# Shaping a minibinder for a MarR-family regulator

The target was a MarR-family transcriptional regulator from Gammaproteobacteria, possibly just one domain of it. Its site had two parts: a pocket rich in aromatic residues, and a neighbouring stretch of β-strands offering backbone hydrogen bonds and charged side chains.

Target sequence: MLIRNTLQPTDIGRIILLHSEYYSATEGYDHTFEAYVAEPLAQFALRTNPRERIWIAESNNQIVGVICICDAGNNVAQLRWYIVHSSLQGTGLGKRLLISAIEFCSLHNYLRIQLWTAKGLDSAKAMYLRNGFSLVAEKTHVIWGAERTEQCYEKPIA

Starting minibinder, 91 residues long: YAFGPPNAEEDDPPLPEAQQAALARIIRRGGEKGLRRIYDELNALAARPGVPAETIRRILRAVREIVYATKDKKLKKLLGELSQAFFKANS

The two are predicted to dock like this:
Amino acid sequence: MLIRNTLQPTDIGRIILLHSEYYSATEGYDHTFEAYVAEPLAQFALRTNPRERIWIAESNNQIVGVICICDAGNNVAQLRWYIVHSSLQGTGLGKRLLISAIEFCSLHNYLRIQLWTAKGLDSAKAMYLRNGFSLVAEKTHVIWGAERTEQCYEKPIA
Amino acid sequence: YAFGPPNAEEDDPPLPEAQQAALARIIRRGGEKGLRRIYDELNALAARPGVPAETIRRILRAVREIVYATKDKKLKKLLGELSQAFFKANS
Repeated sequence: MLIRNTLQPTDIGRIILLHSEYYSATEGYDHTFEAYVAEPLAQFALRTNPRERIWIAESNNQIVGVICICDAGNNVAQLRWYIVHSSLQGTGLGKRLLISAIEFCSLHNYLRIQLWTAKGLDSAKAMYLRNGFSLVAEKTHVIWGAERTEQCYEKPIA
Repeated sequence: YAFGPPNAEEDDPPLPEAQQAALARIIRRGGEKGLRRIYDELNALAARPGVPAETIRRILRAVREIVYATKDKKLKKLLGELSQAFFKANS
């Protein structure tokens, strides 16, 4: 298994598909979730910022894991597009990606890491809490085809 | 497991400057005790029927901004603990 930090042709499409296939099947998210992932990912791919980084885990020429750090301004890192393919869940890949992203944020002098997730993703919640993140906000609204609660977790770095 | 910020169509407006300044004074003067007092009042407010969720979110955001502007690592850690307890009690 290889973890790379560069985008290659087809990656954007593969990352979008990895998210949309997984969440449409597990959470019933509609096609608007795919658009929600696609638009900011495309914008990320078109910029160069040394305080931003993507980690792409690849196995047998398949993308099996992703995490990204985006610069949200004011020394806040936004953790985005974090997913592990179902075949690699429970293998420690998710934790490895998260730790790599946290270490990157520390080395690049971010003050905190922020992420947004869906309420009910219990394994992810447990992982964030174990790594020093705290639940700091919730918002309930109609998104991706139903009423859903999104949750913000934050971790101070400094 | 994490996607990005929520849809911002109905972003909450910030607290008025006077209210934000009052929160900042409580935290600056009281430190940890000031922050605990604010969360006691937030829990009481959240328990009242008819209080809009927006009001609670606006206050929580202001408190986070104030605490993260400090260099006080103990206060930042306490914020995380109080926030987790708040959502556990009120979700």

All structures and outcomes here were computed by a structure prediction model, without experimental testing.

The binder began with its N-terminal loop in the pocket and helices 3 and 4 against the strands. Each variant was made from, and compared with, the parent sequence, meaning the best design so far. Mutations were carried forward only where stated. Residues belong to the binder unless labelled as the target's.

## The N-terminal loop and the strand edge

E10K/S83Y changed loop residue Glu10, which grazed target Lys139, and Ser83 in helix 4, which hydrogen-bonded to the backbone of target Leu135. The variant ranked far lower and could not be placed reliably on the target. Tyrosine may have been too bulky for the strand edge, though the charge reversal near a lysine could also have hurt.

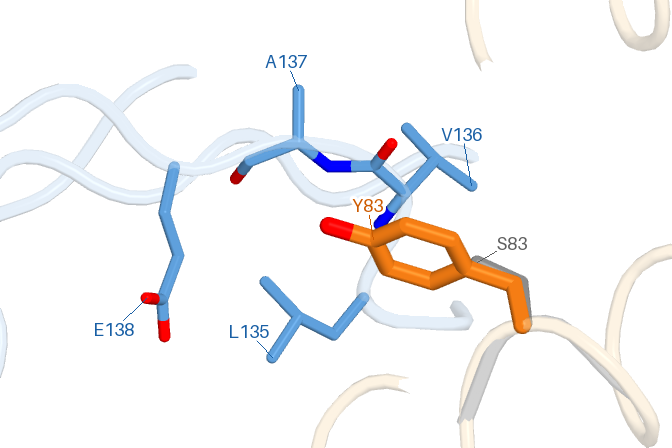
S83Y laid onto the parent's pose, with the old side chain gray, the new one orange, and target Leu135, Val136, Ala137 and Glu138 blue. In every panel, a dashed line is a polar contact in that particular model; only those that persist from model to model count as bonds in the text.

G4S/Q84N replaced Gly4, whose backbone bonded to target Tyr36, and Gln84, which rested against target Ser134 from helix 4. The pair was predicted to strengthen binding and became the parent sequence. Both contacts survived, while Ser4 added packing against target Tyr36 and Asn84 bonded to the backbone of target Leu135. The shorter amide may have suited the strand edge better, although neither mutation was tried alone.

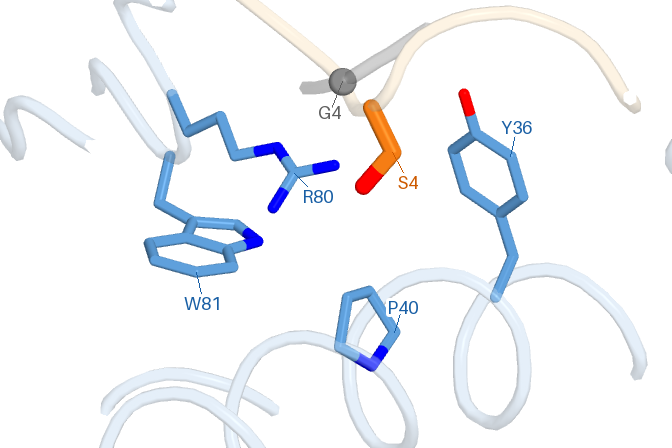
G4S beside target Tyr36, Pro40, Arg80 and Trp81.

P5D/R64Q/S91A spanned the interface. Pro5 lay against target Gln78 and Trp116, and the terminal Ser91 hydrogen-bonded to target Glu138. Arg64, in helix 3, bonded to the backbone of target Val136 and formed a salt bridge with target Glu154. Predicted binding weakened sharply, and no reliable arrangement emerged. Losing arginine's charge, serine's hydroxyl or proline's rigidity could each have contributed.

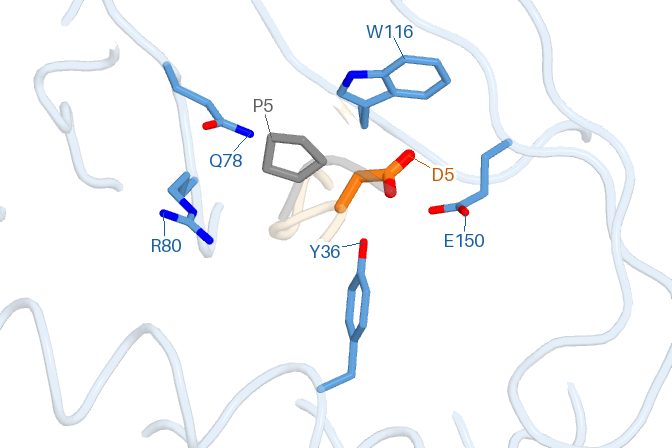
P5D near target Tyr36, Gln78, Arg80 and Trp116.

Y1Q/N84H altered Asn84 at the strand edge and Tyr1, which nestled among target Tyr82, Ile83, Val84 and Ala124. This variant ranked lower. Gln1 only brushed the pocket, and His84 met target Leu129 in place of its former partners. Poorer hydrophobic filling and the missing backbone bond were both plausible causes.

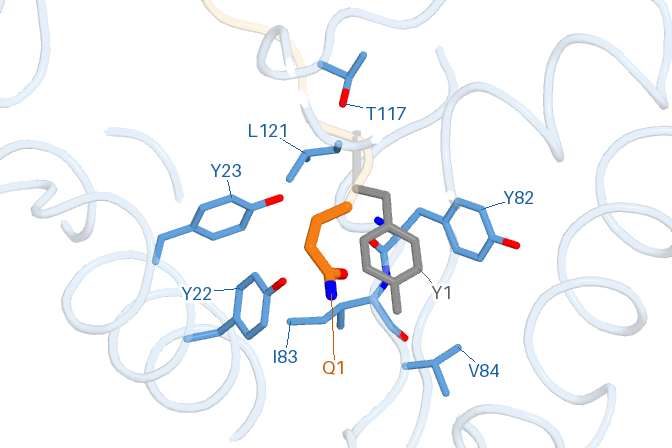
Y1Q among target Tyr23, Tyr82, Ile83 and Val84.

N84D/S91N changed two hydrogen-bonding residues, Asn84 at target Leu135 and Ser91 at target Glu138. It ranked far lower. Asp84 retained the same contacts, but Asn91 only skimmed target Lys119 and Glu138. The lost terminal bond, or a negative charge near backbone carbonyls, might have been costly, though the contacts hardly explained so large a drop.

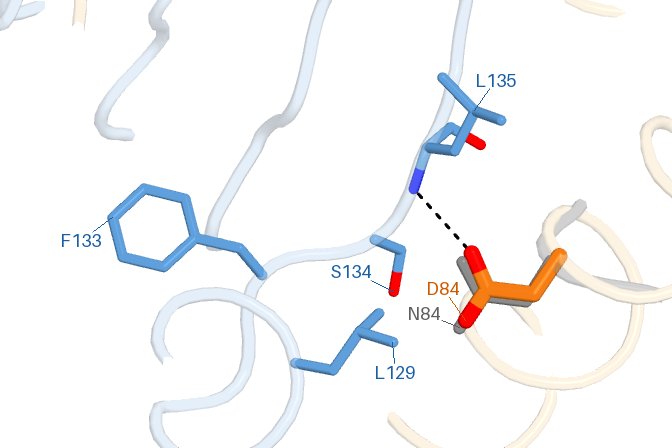
N84D beside target Leu129, Phe133, Ser134 and Leu135.

## The pocket and helix 4

Y1F/K76I/K88E removed the hydroxyl of Tyr1, which bonded to target Gln89, and replaced two helix 4 lysines. Lys76 leaned on target Pro156, while Lys88 had no steady partner. The variant ranked higher, and all three mutations were carried forward.

In a shifted pose, Phe1 lay among target Tyr82, Val84, Gly94, Ala124 and Met127. Ile76 stayed on target Pro156, and Glu88 formed a salt bridge with target Lys125. Ala2 lost its backbone pairing with the target, but Ala8 reached target Trp116 and Asp11 paired with target Lys139. Better matching of nonpolar surfaces and of charges probably helped, with no way to divide the credit.

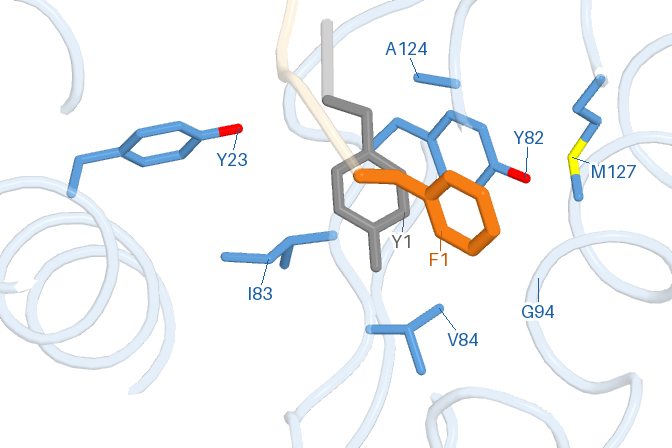
Y1F among target Tyr82, Val84, Gly94, Ala124 and Met127.

N7L/F87K exchanged Asn7, in light contact with target Tyr36, and Phe87, whose ring covered target Leu135 through Glu138. Binding was predicted to weaken greatly, and the binder's placement became uncertain. A flexible, charged lysine was probably a poor substitute for that broad ring, though Leu7 may have contributed.

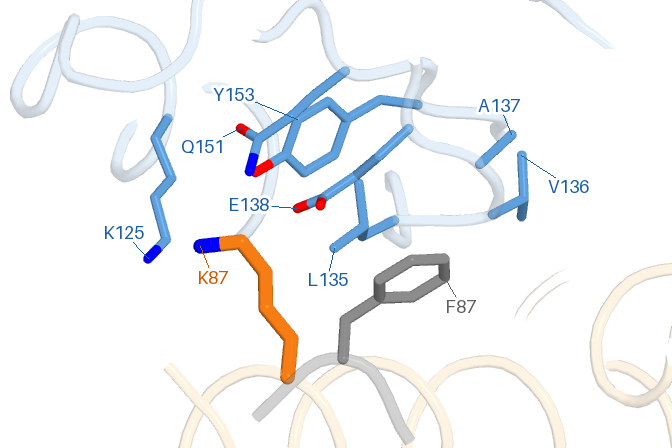
F87K near target Lys125 and Leu135 through Glu138.

S4F/P5I/E9Y stayed within the loop. Ser4 now hydrogen-bonded to the backbone of target Trp116, Pro5 touched target Tyr36 and Trp144, and Glu9 made only glancing contacts. The ranking was essentially unchanged, so the parent sequence stayed. Phe4 met target Phe33 and Trp144, Ile5 met target Trp116 and Trp144, and Tyr9 found no lasting partner. New packing may simply have offset the lost hydrogen bonds.

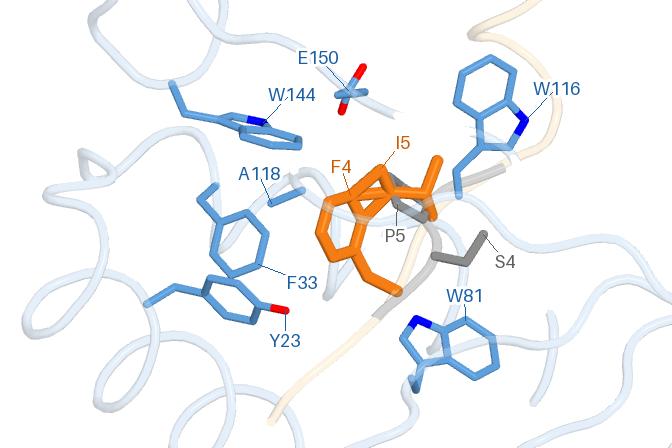
S4F/P5I among target Phe33, Trp116 and Trp144.

## Helix 3 and the charged surface

L60Q/Y68R changed Leu60, which brushed target Val136, and Tyr68, which lay against target Arg112 and Pro156. The variant ranked lower. The pose moved, Gln60 made no steady contact, and Arg68 formed a salt bridge with target Glu154 while sitting close to target Arg112. Repulsion between the arginines may have outweighed the new attraction.

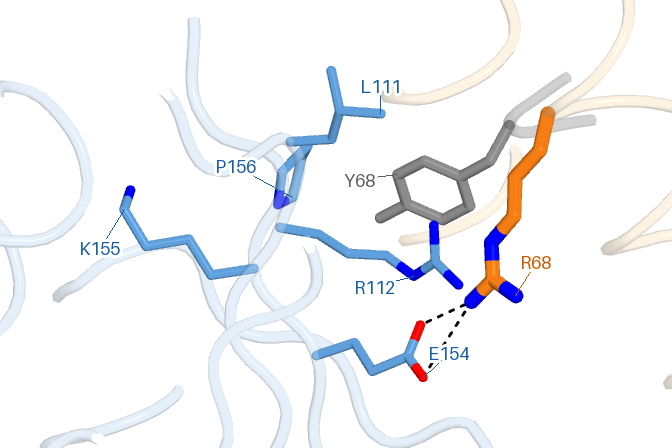
Y68R beside target Arg112, Glu154 and Pro156.

I56L/E65M replaced two helix 3 residues that had no steady contact with the target. It was predicted to strengthen binding and became the parent sequence. Leu56 remained off the interface and Met65 just reached target Arg112. Elsewhere, Tyr68 gained packing and a hydrogen bond with target Glu154, and Ser91 bonded to target Lys119. The benefit may therefore have been indirect, through the seating of the helices.

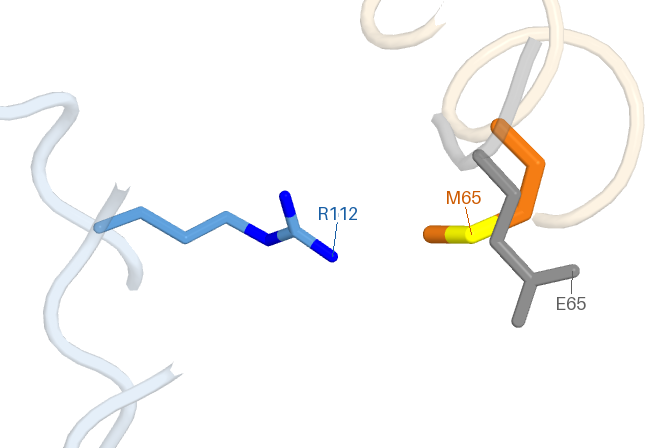
E65M next to target Arg112.

## The loop along target Trp116 and the strand edge

A8P/S83T altered Ala8, which touched target Trp116 and bonded to it through its own backbone, and Ser83, still bonded to target Leu135. It ranked far lower. Pro8 contacted target Trp116 and Lys139, and Thr83 rested on target Val136. Positions 83 and 84 both lost their bonds to the strand, and Arg64 lost its salt bridge. As with tyrosine, extra bulk at 83 may have crowded the edge, although proline also removed a backbone donor.

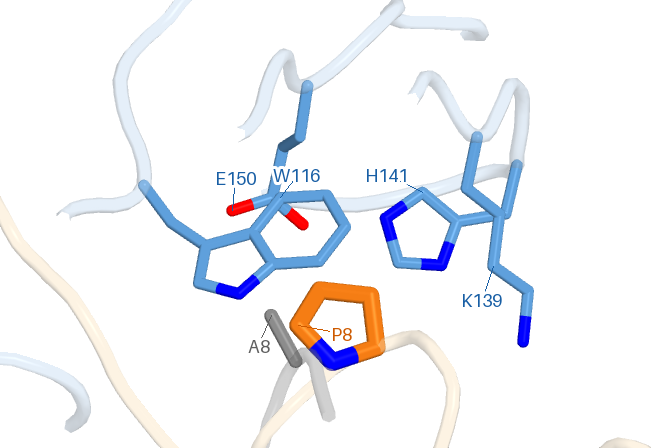
A8P near target Trp116, Lys139, His141 and Glu150.

A8Q/E9R changed the same alanine along with Glu9, which only grazed target Trp116. Predicted binding held about level, and neither mutation was kept. Gln8 stayed against target Trp116 and bonded to target Glu150, while Arg9 remained peripheral. One hydrogen bond had apparently been traded for another.

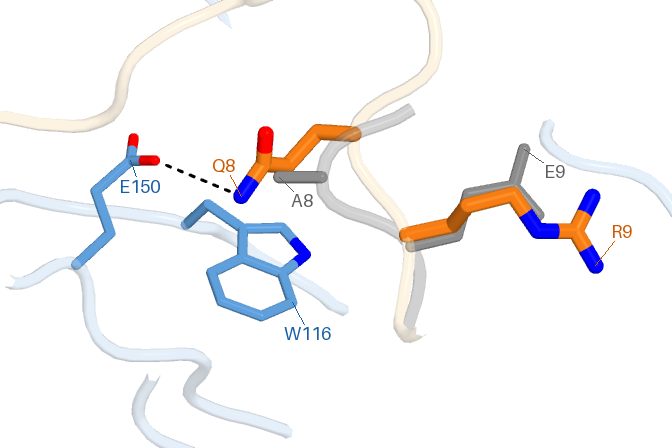
A8Q/E9R beside target Trp116 and Glu150.

A2H/P5Y/F87T replaced Ala2, loosely held in the pocket, Pro5 on target Tyr36, and Phe87 across the strand. This combination ranked lower. In a shifted pose, His2 bonded to the backbone of target Leu79, Tyr5 met target Trp116, and Thr87 bonded to target Leu135 but left target Val136. These gains perhaps failed to repay the loss of the ring, Asp11's salt bridge and Phe1's contact with target Val84.

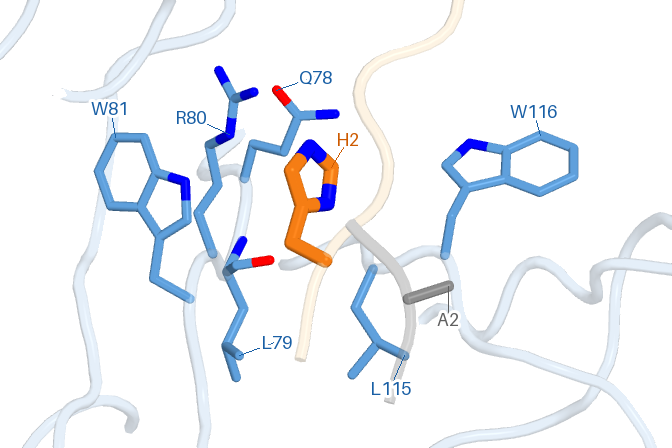
A2H near target Leu79, Arg80 and Trp116, with the old binder laid onto the new pose.

In E10Y/R64P, the outgoing Glu10 lay against target Trp116 and Ala137, while Arg64 linked target Val136 and Glu154. Binding was predicted to weaken severely. Tyr10 kept the same neighbours, but Pro64 touched only target Pro156 and the pose moved. Proline could not supply arginine's polar bonds and may also have distorted helix 3.

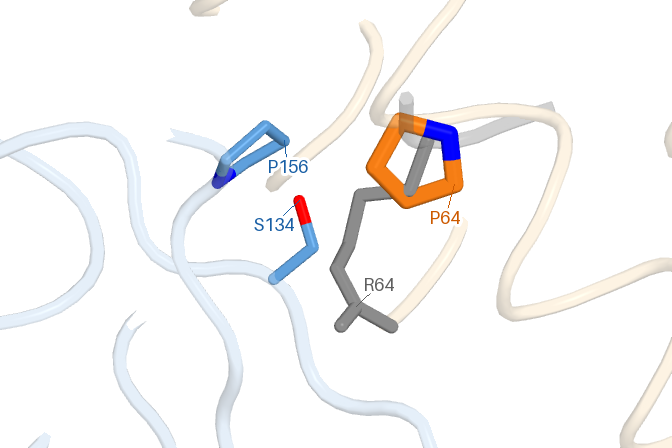
R64P with target Ser134 and Pro156, showing the old binder laid onto the new pose.

## Helix 3 and the aromatic pocket

R29E/M65E reversed the charge of Arg29, off the interface in helix 1, and restored glutamate where Met65 brushed target Arg112. The variant ranked lower. Glu65 formed a salt bridge with that arginine, but Tyr68 let go of target Glu154 and Glu88 of target Lys125. The new pairing may have come at the expense of better ones, and an effect of Glu29 could not be excluded.

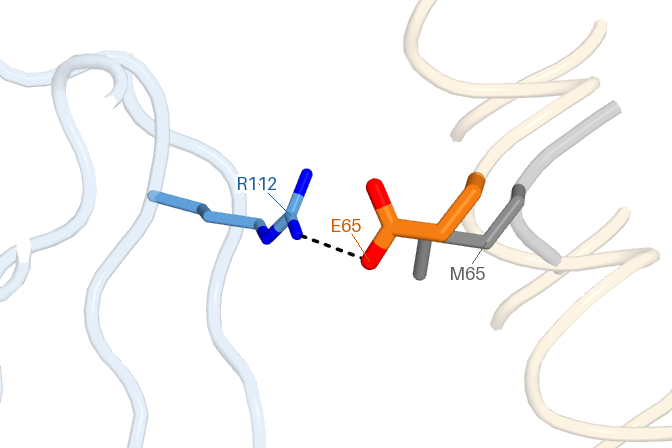
M65E next to target Arg112.

F3M/M65K/K73R changed Phe3, which sat against target Phe33, plus Met65 and helix 4's Lys73, which skimmed target Arg112 and Ala158 respectively. Predicted binding weakened. Met3 reached target Tyr23, Tyr29, Phe33 and Trp144 and paired with the backbone of target Trp116, while Lys65 and Arg73 had no steady partners. The contacts did not explain the decline, though positive charge near target Arg112 was a possible cause.

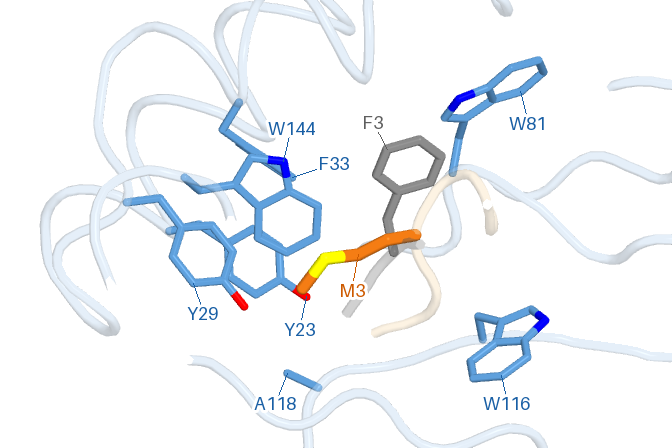
F3M among target Tyr23, Tyr29, Phe33, Trp116 and Trp144.

F3I/E88D replaced the ring touching target Phe33 and shortened the acid paired with target Lys125. It ranked about the same and was not adopted. Ile3 settled against target Tyr82 and Tyr128 with new backbone bonds, and Asp88 preserved the salt bridge. Both positions seemed to tolerate chemically similar replacements.

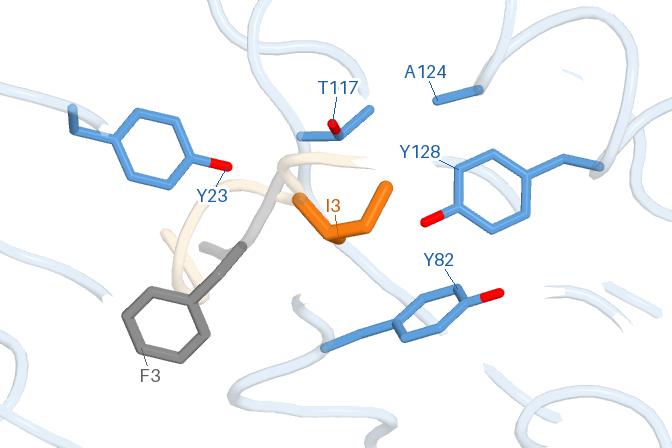
F3I near target Tyr23, Tyr82 and Tyr128, with the old binder laid onto the new pose.

E10P/R64F exchanged Glu10, on target Trp116 and Ala137, and Arg64, bonded to target Val136 and Glu154. The variant ranked far lower. Pro10 lost steady contact, Phe64 touched target Val136 without either polar bond, and Tyr68 and Ile76 lost packing. Together with the glutamine and proline variants, this suggested that position 64 needed arginine's charge and hydrogen bonding, although it was never mutated alone.

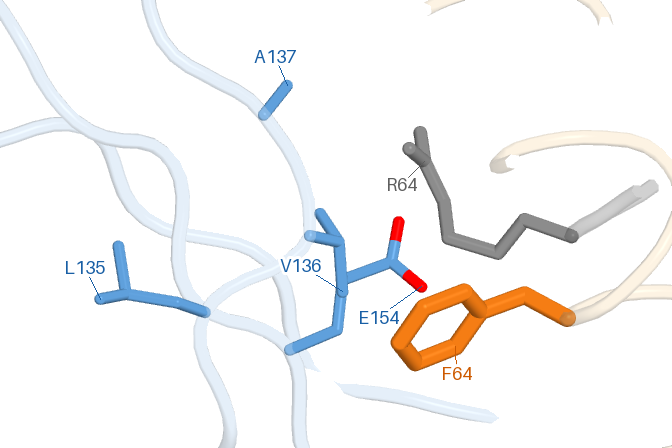
R64F beside target Leu135, Val136, Ala137 and Glu154.

## The whole interface

The best design carried Y1F/G4S/I56L/E65M/K76I/Q84N/K88E. It ranked far higher than the start, and its interface was predicted with confidence.

Final sequence: FAFSPPNAEEDDPPLPEAQQAALARIIRRGGEKGLRRIYDELNALAARPGVPAETLRRILRAVRMIVYATKDKKLIKLLGELSNAFFEANS

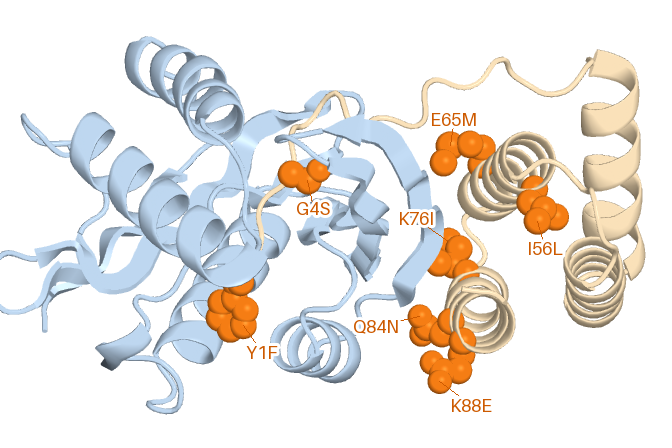
The final complex, with the target pale blue, the binder pale orange and side chains that differ from the start as orange spheres.

Because mutations always came in groups, the preferences at single positions remain inferences. At the strand edge, the predictions favored Arg64 linking target Val136 and Glu154, small polar Ser83 and neutral Asn84 bonding to the backbone of target Leu135, and aromatic Phe87 covering the strand. Around these, they favored Tyr68 against target Arg112 and Glu154, an uncharged residue at 65, nonpolar Ile76 on target Pro156, an acid at 88 for target Lys125, and Ser91 bonding to target Lys119 and Glu138.

In the loop, they favored phenylalanine at 1, a hydrophobic residue at 3, contact from 5 and 8 with the target's aromatic rings, and Asp11 paired with target Lys139. They argued against extra bulk at 83, positive charge beside target Arg112, and giving up Arg64 or Phe87, even in exchange for new contacts elsewhere.